Student: This site is chemically mixed. Arginines crowd it, acids sit among them, and greasy patches lie between, so a binder must answer charge in one spot and cover oily surface in the next. The target is the abasic site processing protein from Myxococcia, and the binder is a nanobody. Residues are numbered sequentially along each chain, not by an antibody scheme.
Target sequence: MCGRYTLTCPDENALIANLPFDAFSETRIELRPRYNIAPGQRSPVVYRDGGKLIVADALWGFERSSGGLAINARSETAERTAMFRDAFRSGRCLVPADGFLEWRREGRVNQPYLFRTDDGSLFTMAGLWKEGRYVVLTRDSAGEVEDVHDRMPVILTGERARQWLNEGELSEPPHLTRTAVSARINRIENDDARCIEPLAQGRFEFD
Starting nanobody: EVQLVESGGGLVQAGGSLRLSCVASGITSLSFFMAWYRQPPGNERDWVATILGESTKYADSVKGRFTVSRDNAKNTLYLQMNSLEPEDTATYYCWDDDEDIWGQGTLVTVSS

Structure prediction before any mutation:
């Protein structure tokens, strides 16, 4: 479902300043602007361990016993699913992001769209953390996402992010806007600002 | 209801090739994240290949021999298997992340 997101904060201070917490016990991250975060890559997450609030890099994806990765957990079932239920109870996390991508079938192509808050500010996705790995919780899509895809990440900001981390409460997403972007995002090897540049509206390039 | 149906399996001699297909129905487009798995006779199911949009990853045992691809117009995921070895004998399954569902499988038998 959610298979790509962005975290374009220039440095650790910018990230920390925009997270909905006053202070962290530990920060263990190597941050640079990311425009195409994909499964199997490392990115910052926020979680509690022994009462400590930690920001640390983690790998996207739980390992399946059969090999391969599980990268999402459906919020509707995660609490009772064997793979996710222990992390749902005691390994909740927040996944910082400033945009996520979903694709819409448009005739013969899958058109990628970038979703952001109205001002492009940082938000968090609800996640589950286990042994240095994370998955992103998903829900039925709402608002601007509905016309693009039937699922979306669980988006949390402010007090709602704290409520998930502390109590496991989920909430409705904030208002999101969407922007069509180029197919450059489709290849995970591309990781620059051109991945999220808006497409020219309704135009074709000939020659 | 979303369903995945694998096909293209069969008996092939070592060194041969097969192309497996996985047709998705009950959806308007393939999931962004899909994979192939296989279950050798009497063994556990093993991951073979993953496709994420246009990006692919492979188990070490099949790198350079197998290629996963998709045709979005046909809602079909493919696995091109070349240079087949007896160890590739298995039932091959398609998996879809969005629905967390599996196909029924297609049997590949590689004879020496």
């Amino acid at each position: 479902m959610c298979g790509r997101y962005t975290l374009t904060c220039p440095d650790e201070n910018a990230l920390i300043a925009n997270l909905p917490f006053d202070a962290f016990s530990e920060t263990r991250i190597e941050l640079r602007p990311r425009y195409n975060i994909a499964p199997g890559q490392r990115s910052p997450v926020v979680y509690r361990d022994g009462g400590k609030l930690i920001v640390a890099d983690a790998l996207w994806g739980f390992e399946r016993s059969s090999g391969g990765l599980a990268i999402n957990a459906r919020s509707e079932t995660a609490e009772r699913t064997a793979m996710f239920r222990d992390a749902f109870r005691s390994g909740r996390c927040l996944v910082p992001a400033d945009g996520f991508l979903e694709w819409r079938r448009e005739g013969r192509v899958n058109q990628p769209y970038l979703f952001r808050t109205d001002d492009g500010s940082l938000f968090t996705m609800a996640g589950l953390w286990k042994e240095g790995r994370y998955v992103v919780l998903t829900r039925d899509s709402a608002g601007e996402v509905e016309d693009v895809h039937d699922r979306m990440p669980v988006i949390l900001t402010g007090e709602r992010a704290r409520q998930w981390l502390n109590e496991g409460e989920l909430s409705e997403p904030p208002h999101l806007t969407r922007t069509a972007v180029s197919a450059r995002i489709n290849r995970i090897e591309n990781d620059d600002a051109r991945c999220i540049e808006p497409l020219a509206q309704g135009r074709f390039e000939f020659d | 209801e979303v369903q995945l149906v694998e096909s293209g399996g069969g008996l092939v001699q070592a060194g041969g090739s097969l192309r497996l297909s996985c047709v998705a129905s009950g959806i308007t487009s393939l999931s962004f994240f899909m994979a192939w798995y296989r279950q050798p006779p009497g063994n556990e199911r093993d991951w073979v290949a993953t496709i994420l949009g246009e990006s692919t990853k492979y188990a070490d045992s099949v790198k350079g021999r197998f290629t996963v691809s998709r045709d979005n117009a046909k809602n079909t995921l493919y696995l091109q298997m070349n240079s087949l070895e007896p160890e590739d004998t298995a039932t091959y399954y398609c998996w879809d992340d969005d629905e967390d569902i599996w196909g029924q499988g297609t049997l590949v038998t590689v004879s020496s």

Tutor: One caution first: the structures and the outcomes we discuss are all computed, and nothing about binding here has been measured. The starting nanobody is the first template, and a swap is carried forward only if predicted binding improves.

Student: Evaluate the effect of leucine in place of Phe32, in CDR1, on the nanobody's affinity for the target.

Tutor: There is no discernible effect on predicted affinity, so the template stays as it is. Phe32 packs against the target's Arg4 and Trp103. Leu32 has no placement in the model firm enough to describe, so the contacts don't explain the level result.

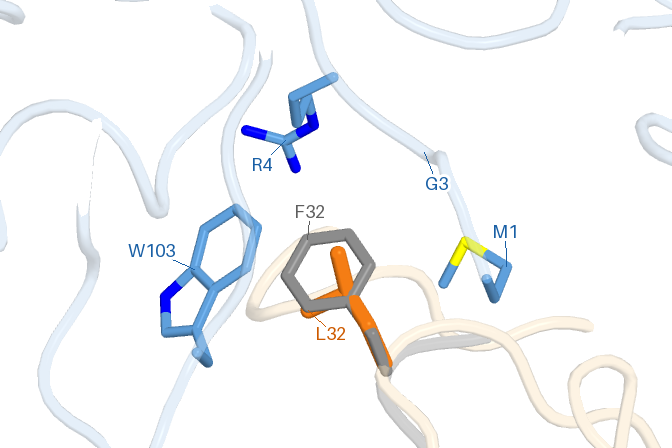
Leucine in place of Phe32, with the old side chain gray, the new one orange and the target's Met1, Gly3, Arg4 and Trp103 in blue. Here and below, any dashes link polar atoms that lie close in one sampled model; only those that persist from model to model count as bonds in the text.

Student: Should tyrosine in place of Leu30, also in CDR1, be avoided?

Tutor: No, it is predicted to boost binding, and the template now carries Tyr30. Leu30 only grazes the target's Arg105, whereas Tyr30 packs against the target's Trp103 and Asn110. The larger aromatic ring probably covers more surface. That seems to outweigh a loss in CDR2, where Ser55 gives up its hydrogen bond to the backbone of the target's Ile188.

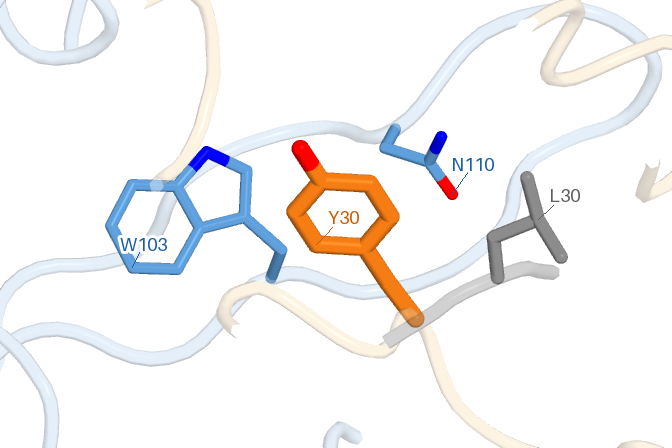
Tyrosine in place of Leu30, near the target's Trp103 and Asn110.

Student: In the computational model, do three swaps together tighten or loosen the complex: tryptophan in place of Thr28 in CDR1, with asparagine in place of Asp97 and arginine in place of Glu99 in CDR3?

Tutor: They tighten the modelled complex, and all three join the template. Thr28 barely meets the target's Asp150, while Trp28 packs along Asp147, Val148, His149 and Asp150. Asn97 keeps the packing on the target's Ile71 and adds a hydrogen bond to the target's Asn72. Glu99 sits near Asp150, like charge against like; Arg99 forms a salt bridge with it. Trading repulsion for attraction plausibly helps, but the swaps came together, so none earns the credit alone.

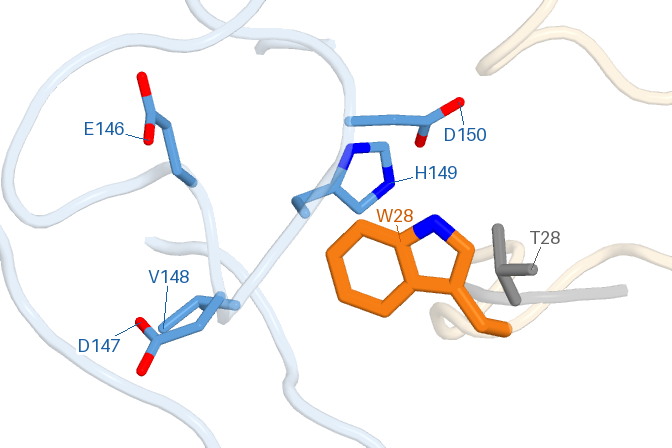
Tryptophan in place of Thr28, with the target's Glu146, Asp147, Val148, His149 and Asp150.

Student: Do leucine in place of Ser29 and aspartate in place of Tyr30, both in CDR1, plus lysine in place of Ser55 in CDR2, leave binding unchanged?

Tutor: No, predicted binding goes down, and by a lot, so the template keeps its residues. There, Ser29 hydrogen-bonds to the target's Asp150, Tyr30 packs on Trp103 and Asn110, and Ser55 packs on Ile188. None of the three replacements settles into a dependable position, so the contacts can't show which one does the harm.

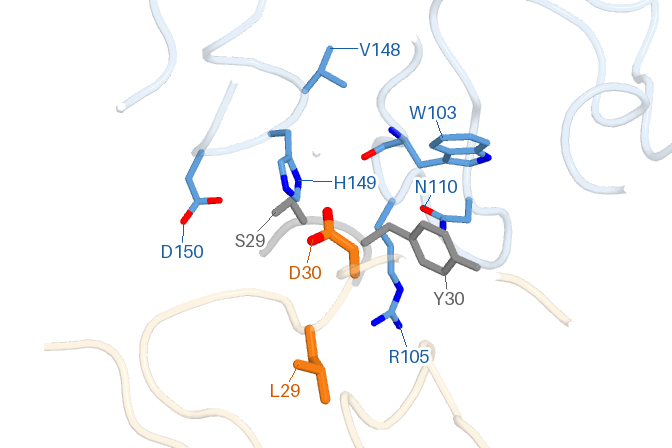
Aspartate in place of Tyr30 and leucine in place of Ser29, with the target's Trp103, Arg105, Asn110, Val148, His149 and Asp150.

Student: Hey, tryptophan in place of Tyr30 and isoleucine in place of Phe33 in CDR1, with phenylalanine in place of Leu52 in CDR2: good idea or bad idea for binding?

Tutor: Bad idea; predicted binding drops sharply, and the template is unchanged. Trp30 barely touches the target's Asn110 and His149, losing Tyr30's packing on Trp103. Ile33 still packs on Ile71 and adds Pro39, but Phe52 leaves Pro39 and merely brushes Ile188. The larger rings at 30 and 52 may fit poorly, though the variant can't separate the three swaps.

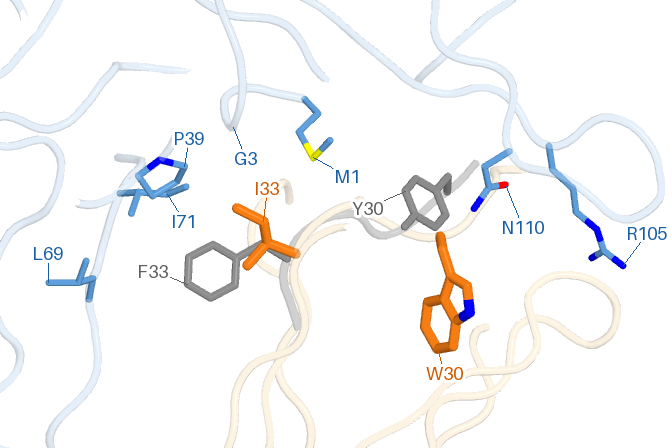
Tryptophan in place of Tyr30 and isoleucine in place of Phe33, with the target's Met1, Gly3, Pro39, Leu69, Ile71, Arg105 and Asn110.

Student: Evaluate the effect of leucine in place of Tyr30 and asparagine in place of Leu52 on the affinity.

Tutor: Affinity is predicted to increase, and both swaps enter the template. Leu30 makes no steady target contact, so Tyr30's packing is given up. Leu52 packs on the target's Pro39; Asn52 instead hydrogen-bonds to Arg4, through its backbone and its side chain, and packs on Ile188. A polar side chain beside an arginine is a plausible source of the gain, but the pair was tried only together.

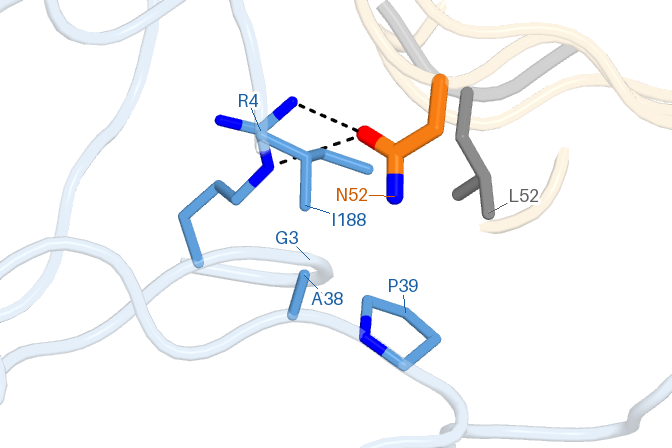
Asparagine in place of Leu52, with the target's Gly3, Arg4, Ala38, Pro39 and Ile188.

Student: Should tyrosine in place of Arg99, in CDR3, be avoided?

Tutor: Yes, predicted binding drops, so Arg99 stays in the template. Arg99 forms a salt bridge with the target's Asp150. Tyr99 still packs on Asp150 and hydrogen-bonds to it, but it is neutral, and the missing positive charge likely accounts for the loss.

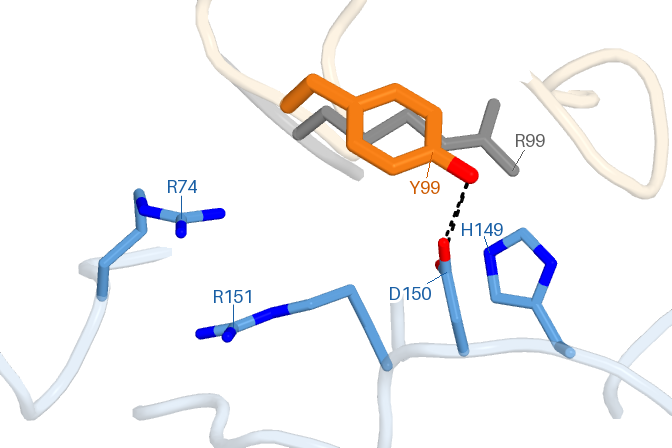
Tyrosine in place of Arg99, with the target's Arg74, His149, Asp150 and Arg151.

Student: In the model, do glutamate in place of Ser29 in CDR1 and isoleucine in place of Glu54 in CDR2 tighten or loosen the complex?

Tutor: They loosen the modelled complex markedly, and the template stands. Glu29 actually gains hydrogen bonds to the backbone of the target's Arg104 and Arg105, where Ser29 makes only light contact. Ile54, though, gives up Glu54's salt bridge with the target's Arg187 and its contacts with Asn186. Losing an acid that pairs with an arginine probably matters, but the two swaps share the result.

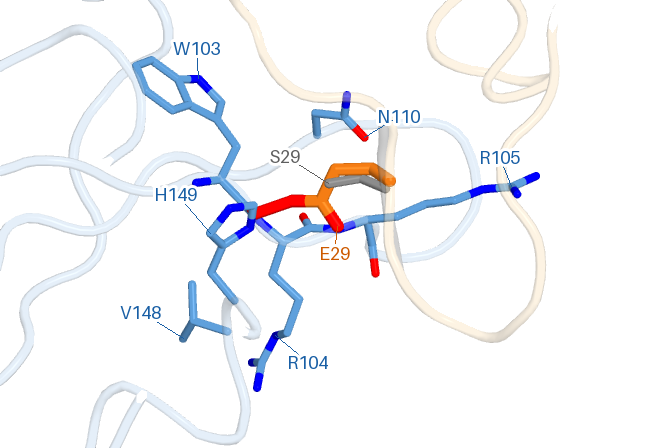
Glutamate in place of Ser29, with the target's Trp103, Arg104, Arg105, Asn110, Val148 and His149.

Student: Does tryptophan in place of Phe33, in CDR1, leave binding unchanged?

Tutor: No, predicted binding goes down, and the template keeps Phe33. Phe33 packs on the target's Pro39 and Ile71; Trp33 holds both and adds Leu69. More contact comes with a weaker prediction, and the contacts don't explain why.

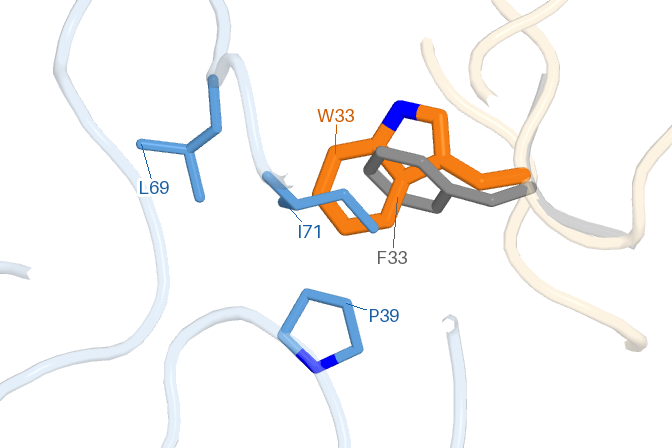
Tryptophan in place of Phe33, with the target's Pro39, Leu69 and Ile71.

Student: Hey, serine in place of Trp28 and phenylalanine in place of Ser29 in CDR1, with leucine in place of Asn97 in CDR3: good idea or bad idea?

Tutor: Bad idea; predicted binding falls a long way, and the template is kept. Ser28 has no steady contact where Trp28 packs on the target's Val148, His149 and Asp150. Phe29 packs on Arg105. Leu97 only brushes the target's Leu69 and Asn72, losing the packing on Ile71 and the hydrogen bond to Asn72. Lost aromatic surface and a lost polar partner both fit the fall, but their shares are unknown.

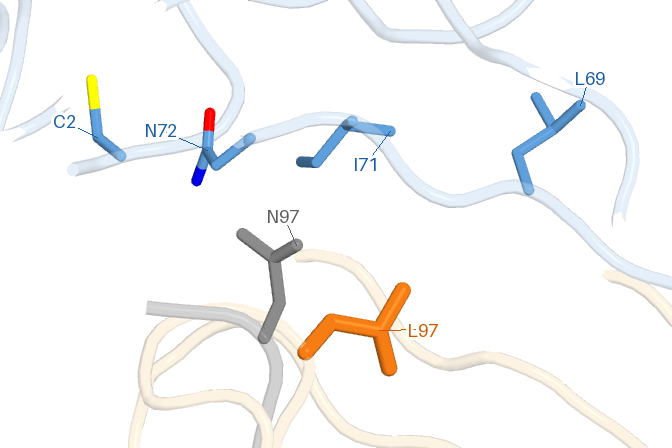
Leucine in place of Asn97, with the target's Cys2, Leu69, Ile71 and Asn72.

Student: Evaluate the effect of tyrosine in place of Ser29, on its own, on the affinity.

Tutor: Affinity is predicted to decrease, so Ser29 stays in the template. Tyr29 packs on the target's Arg105, which Ser29 touches only lightly. Meanwhile Trp28 loses its packing on His149, and the binder's Asn75 loses Arg105. The bulky ring may be crowding its neighbours.

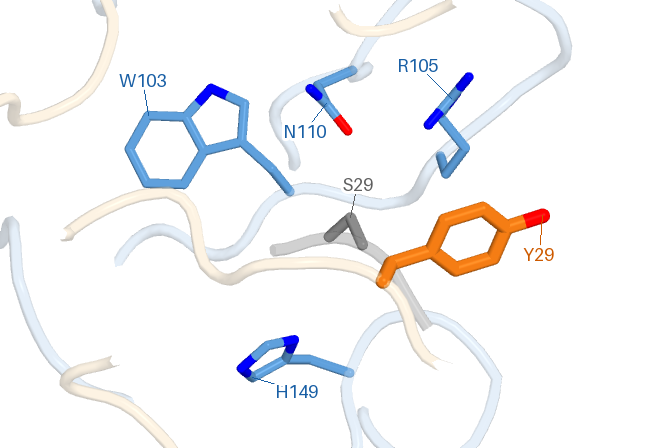
Tyrosine in place of Ser29, with the target's Trp103, Arg105, Asn110 and His149.

Student: Should tyrosine in place of Phe32 in CDR1, threonine in place of Ser55 in CDR2 and asparagine in place of Asp98 in CDR3 be avoided as a set?

Tutor: Yes, predicted binding drops heavily, and the template is unchanged. Tyr32 keeps Phe32's packing on the target's Trp103 and Asn186 and adds a hydrogen bond to Asn186. Thr55 only grazes Ile188, where Ser55 packs. Asn98 trades Asp98's hydrogen bond to His149 for packing on Met1 and a backbone hydrogen bond to the target's Asn72. Weaker CDR2 contacts may contribute, but the swaps can't be untangled.

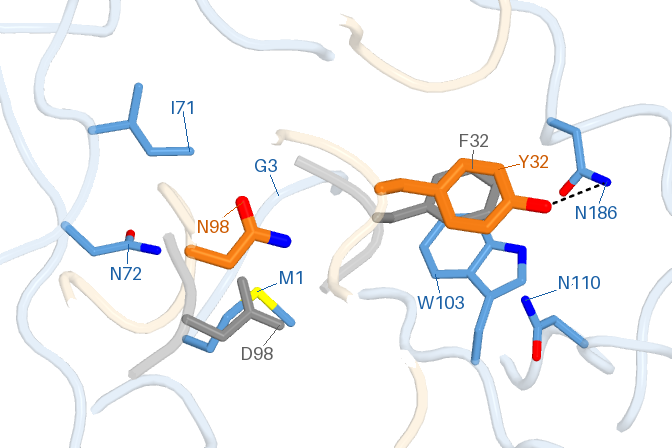
Asparagine in place of Asp98 and tyrosine in place of Phe32, with the target's Met1, Gly3, Ile71, Asn72, Trp103, Asn110 and Asn186.

Student: Does methionine in place of Phe32 tighten or loosen the modelled complex?

Tutor: It tightens the modelled complex, and Met32 joins the template. Met32 keeps the packing on the target's Trp103 but drops Asn186. Elsewhere, Ser55 gains a hydrogen bond to the target's Glu189, and framework Ala73 pairs backbone to backbone with Arg108. Methionine's flexibility may let the neighbours settle better.

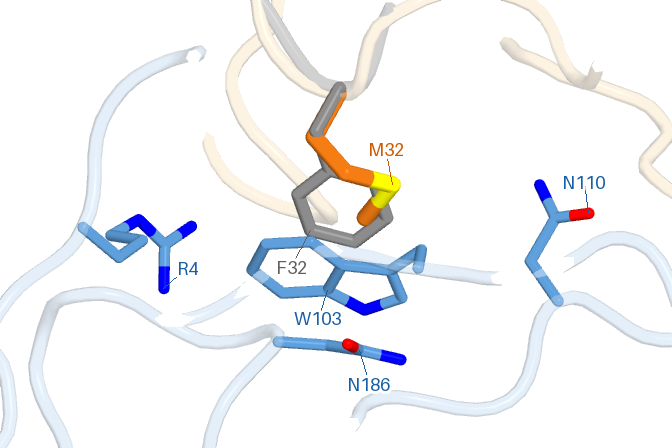
Methionine in place of Phe32, with the target's Arg4, Trp103, Asn110 and Asn186.

Student: Does aspartate in place of Ser55, in CDR2, leave binding unchanged?

Tutor: Yes, predicted binding is unchanged, and the template keeps Ser55. Asp55 retains the packing on the target's Ile188 and the hydrogen bond to its backbone. It loses the hydrogen bond to Glu189 and sits near that acid with like charge. The retained contacts may offset the repulsion.

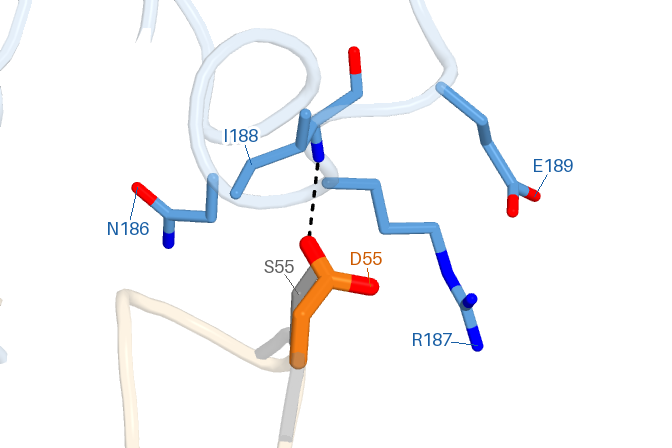
Aspartate in place of Ser55, with the target's Asn186, Arg187, Ile188 and Glu189.

Student: Hey, glutamine in place of Asp100, in CDR3: good idea or bad idea?

Tutor: Bad idea; predicted binding drops, and Asp100 stays. Asp100 barely touches the target's Arg74. Gln100 packs on Arg74 and Asn72 and hydrogen-bonds to the backbone of Asn72, yet does worse. Losing a negative charge near an arginine may cost more than those contacts return.

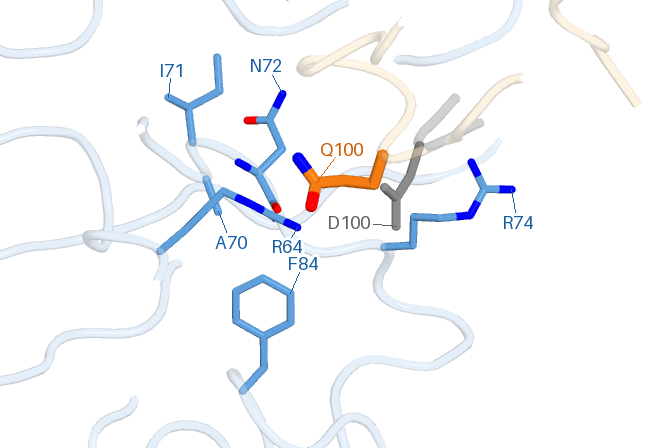
Glutamine in place of Asp100, with the target's Arg64, Ala70, Ile71, Asn72, Arg74 and Phe84.

Student: Evaluate the effect of threonine in place of Asp98, in CDR3, on the affinity.

Tutor: There is no discernible effect on predicted affinity, and the template keeps Asp98. Asp98 hydrogen-bonds to the target's His149 and packs on Cys2, but lies near Glu102 with like charge. Thr98 leaves all that for packing on, and a hydrogen bond to, the target's Asn72. Gains and losses appear to cancel.

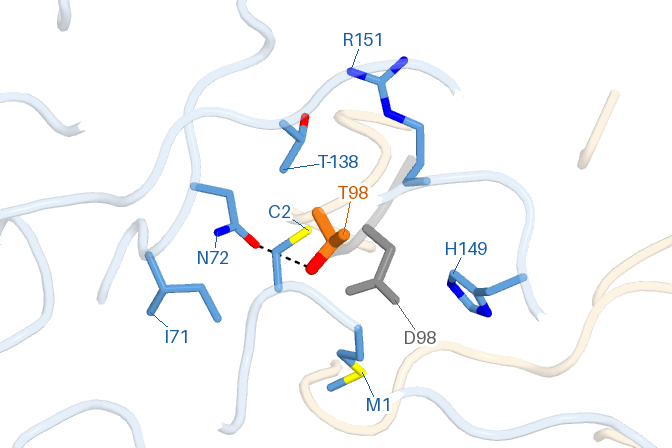
Threonine in place of Asp98, with the target's Met1, Cys2, Ile71, Asn72, Thr138, His149 and Arg151.

Student: Should threonine in place of Ser29 and valine in place of Met32, both in CDR1, be avoided?

Tutor: Not necessarily; the pair is predicted to be neutral, and the template stays put. Ser29 packs on the target's Arg105, while Thr29 packs on Trp103 and Asn110 and hydrogen-bonds to Asn110. Val32 keeps Met32's packing on Trp103. Similar small side chains at 29 and preserved packing at 32 fit a level result.

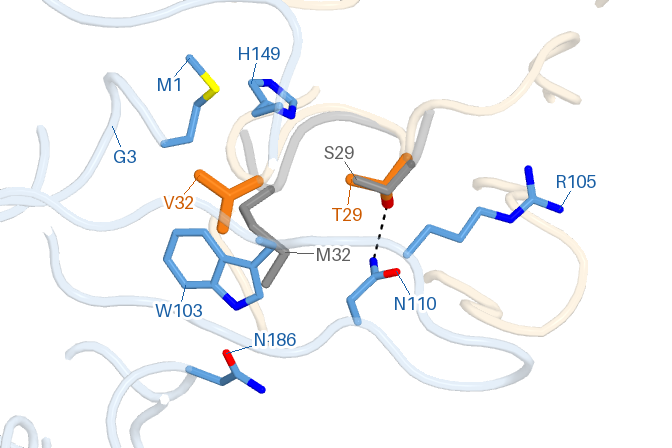
Threonine in place of Ser29 and valine in place of Met32, with the target's Met1, Gly3, Trp103, Arg105, Asn110, His149 and Asn186.

Student: That was the last swap. Which design is best overall?

Tutor: The template that gained Met32. It differs from the start by Trp28, Met32, Asn52, Asn97 and Arg99, with Leu30 back in its original place, and its predicted binding is far better than the start's.
Best design: EVQLVESGGGLVQAGGSLRLSCVASGIWSLSMFMAWYRQPPGNERDWVATINGESTKYADSVKGRFTVSRDNAKNTLYLQMNSLEPEDTATYYCWDNDRDIWGQGTLVTVSS

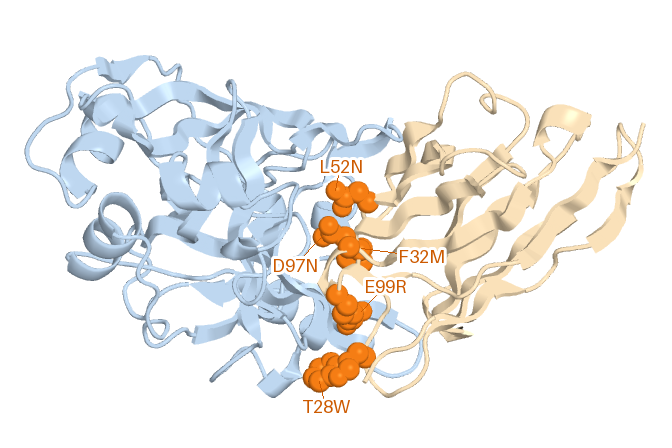
The whole complex, target pale blue and nanobody pale orange, with the side chains that differ from the start as orange spheres.

Student: So what does this target want from a binder?

Tutor: The predictions favor matching charge first. Position 99 wants a positive side chain for the target's Asp150; neutral tyrosine alone is worse. Glu54 pairs with Arg187 and looks worth keeping, though its loss was tested only in company. Asp100 beats glutamine. Polar asparagine suits 52, beside Arg4, and 97, beside the target's Asn72, but both arrived with other swaps.

Next comes shape. A broad aromatic at 28 covers Val148, His149 and Asp150, again on evidence from combined swaps. Phenylalanine at 33 suits Pro39 and Ile71 better than tryptophan. At 32, methionine on Trp103 does best, and valine looks tolerable. Position 29 favors something small: tyrosine alone weakens it, and leucine, phenylalanine and glutamate appear only in losing sets. Serine or aspartate serves at 55, and aspartate or threonine at 98. Position 30 stays open, since tyrosine helps early but leucine returns in a better pair.

Avoid like charge against Asp150, bulk at 29, and the assumption that more contact means tighter binding: Trp33 and Gln100 both add contacts and are still predicted to bind less well.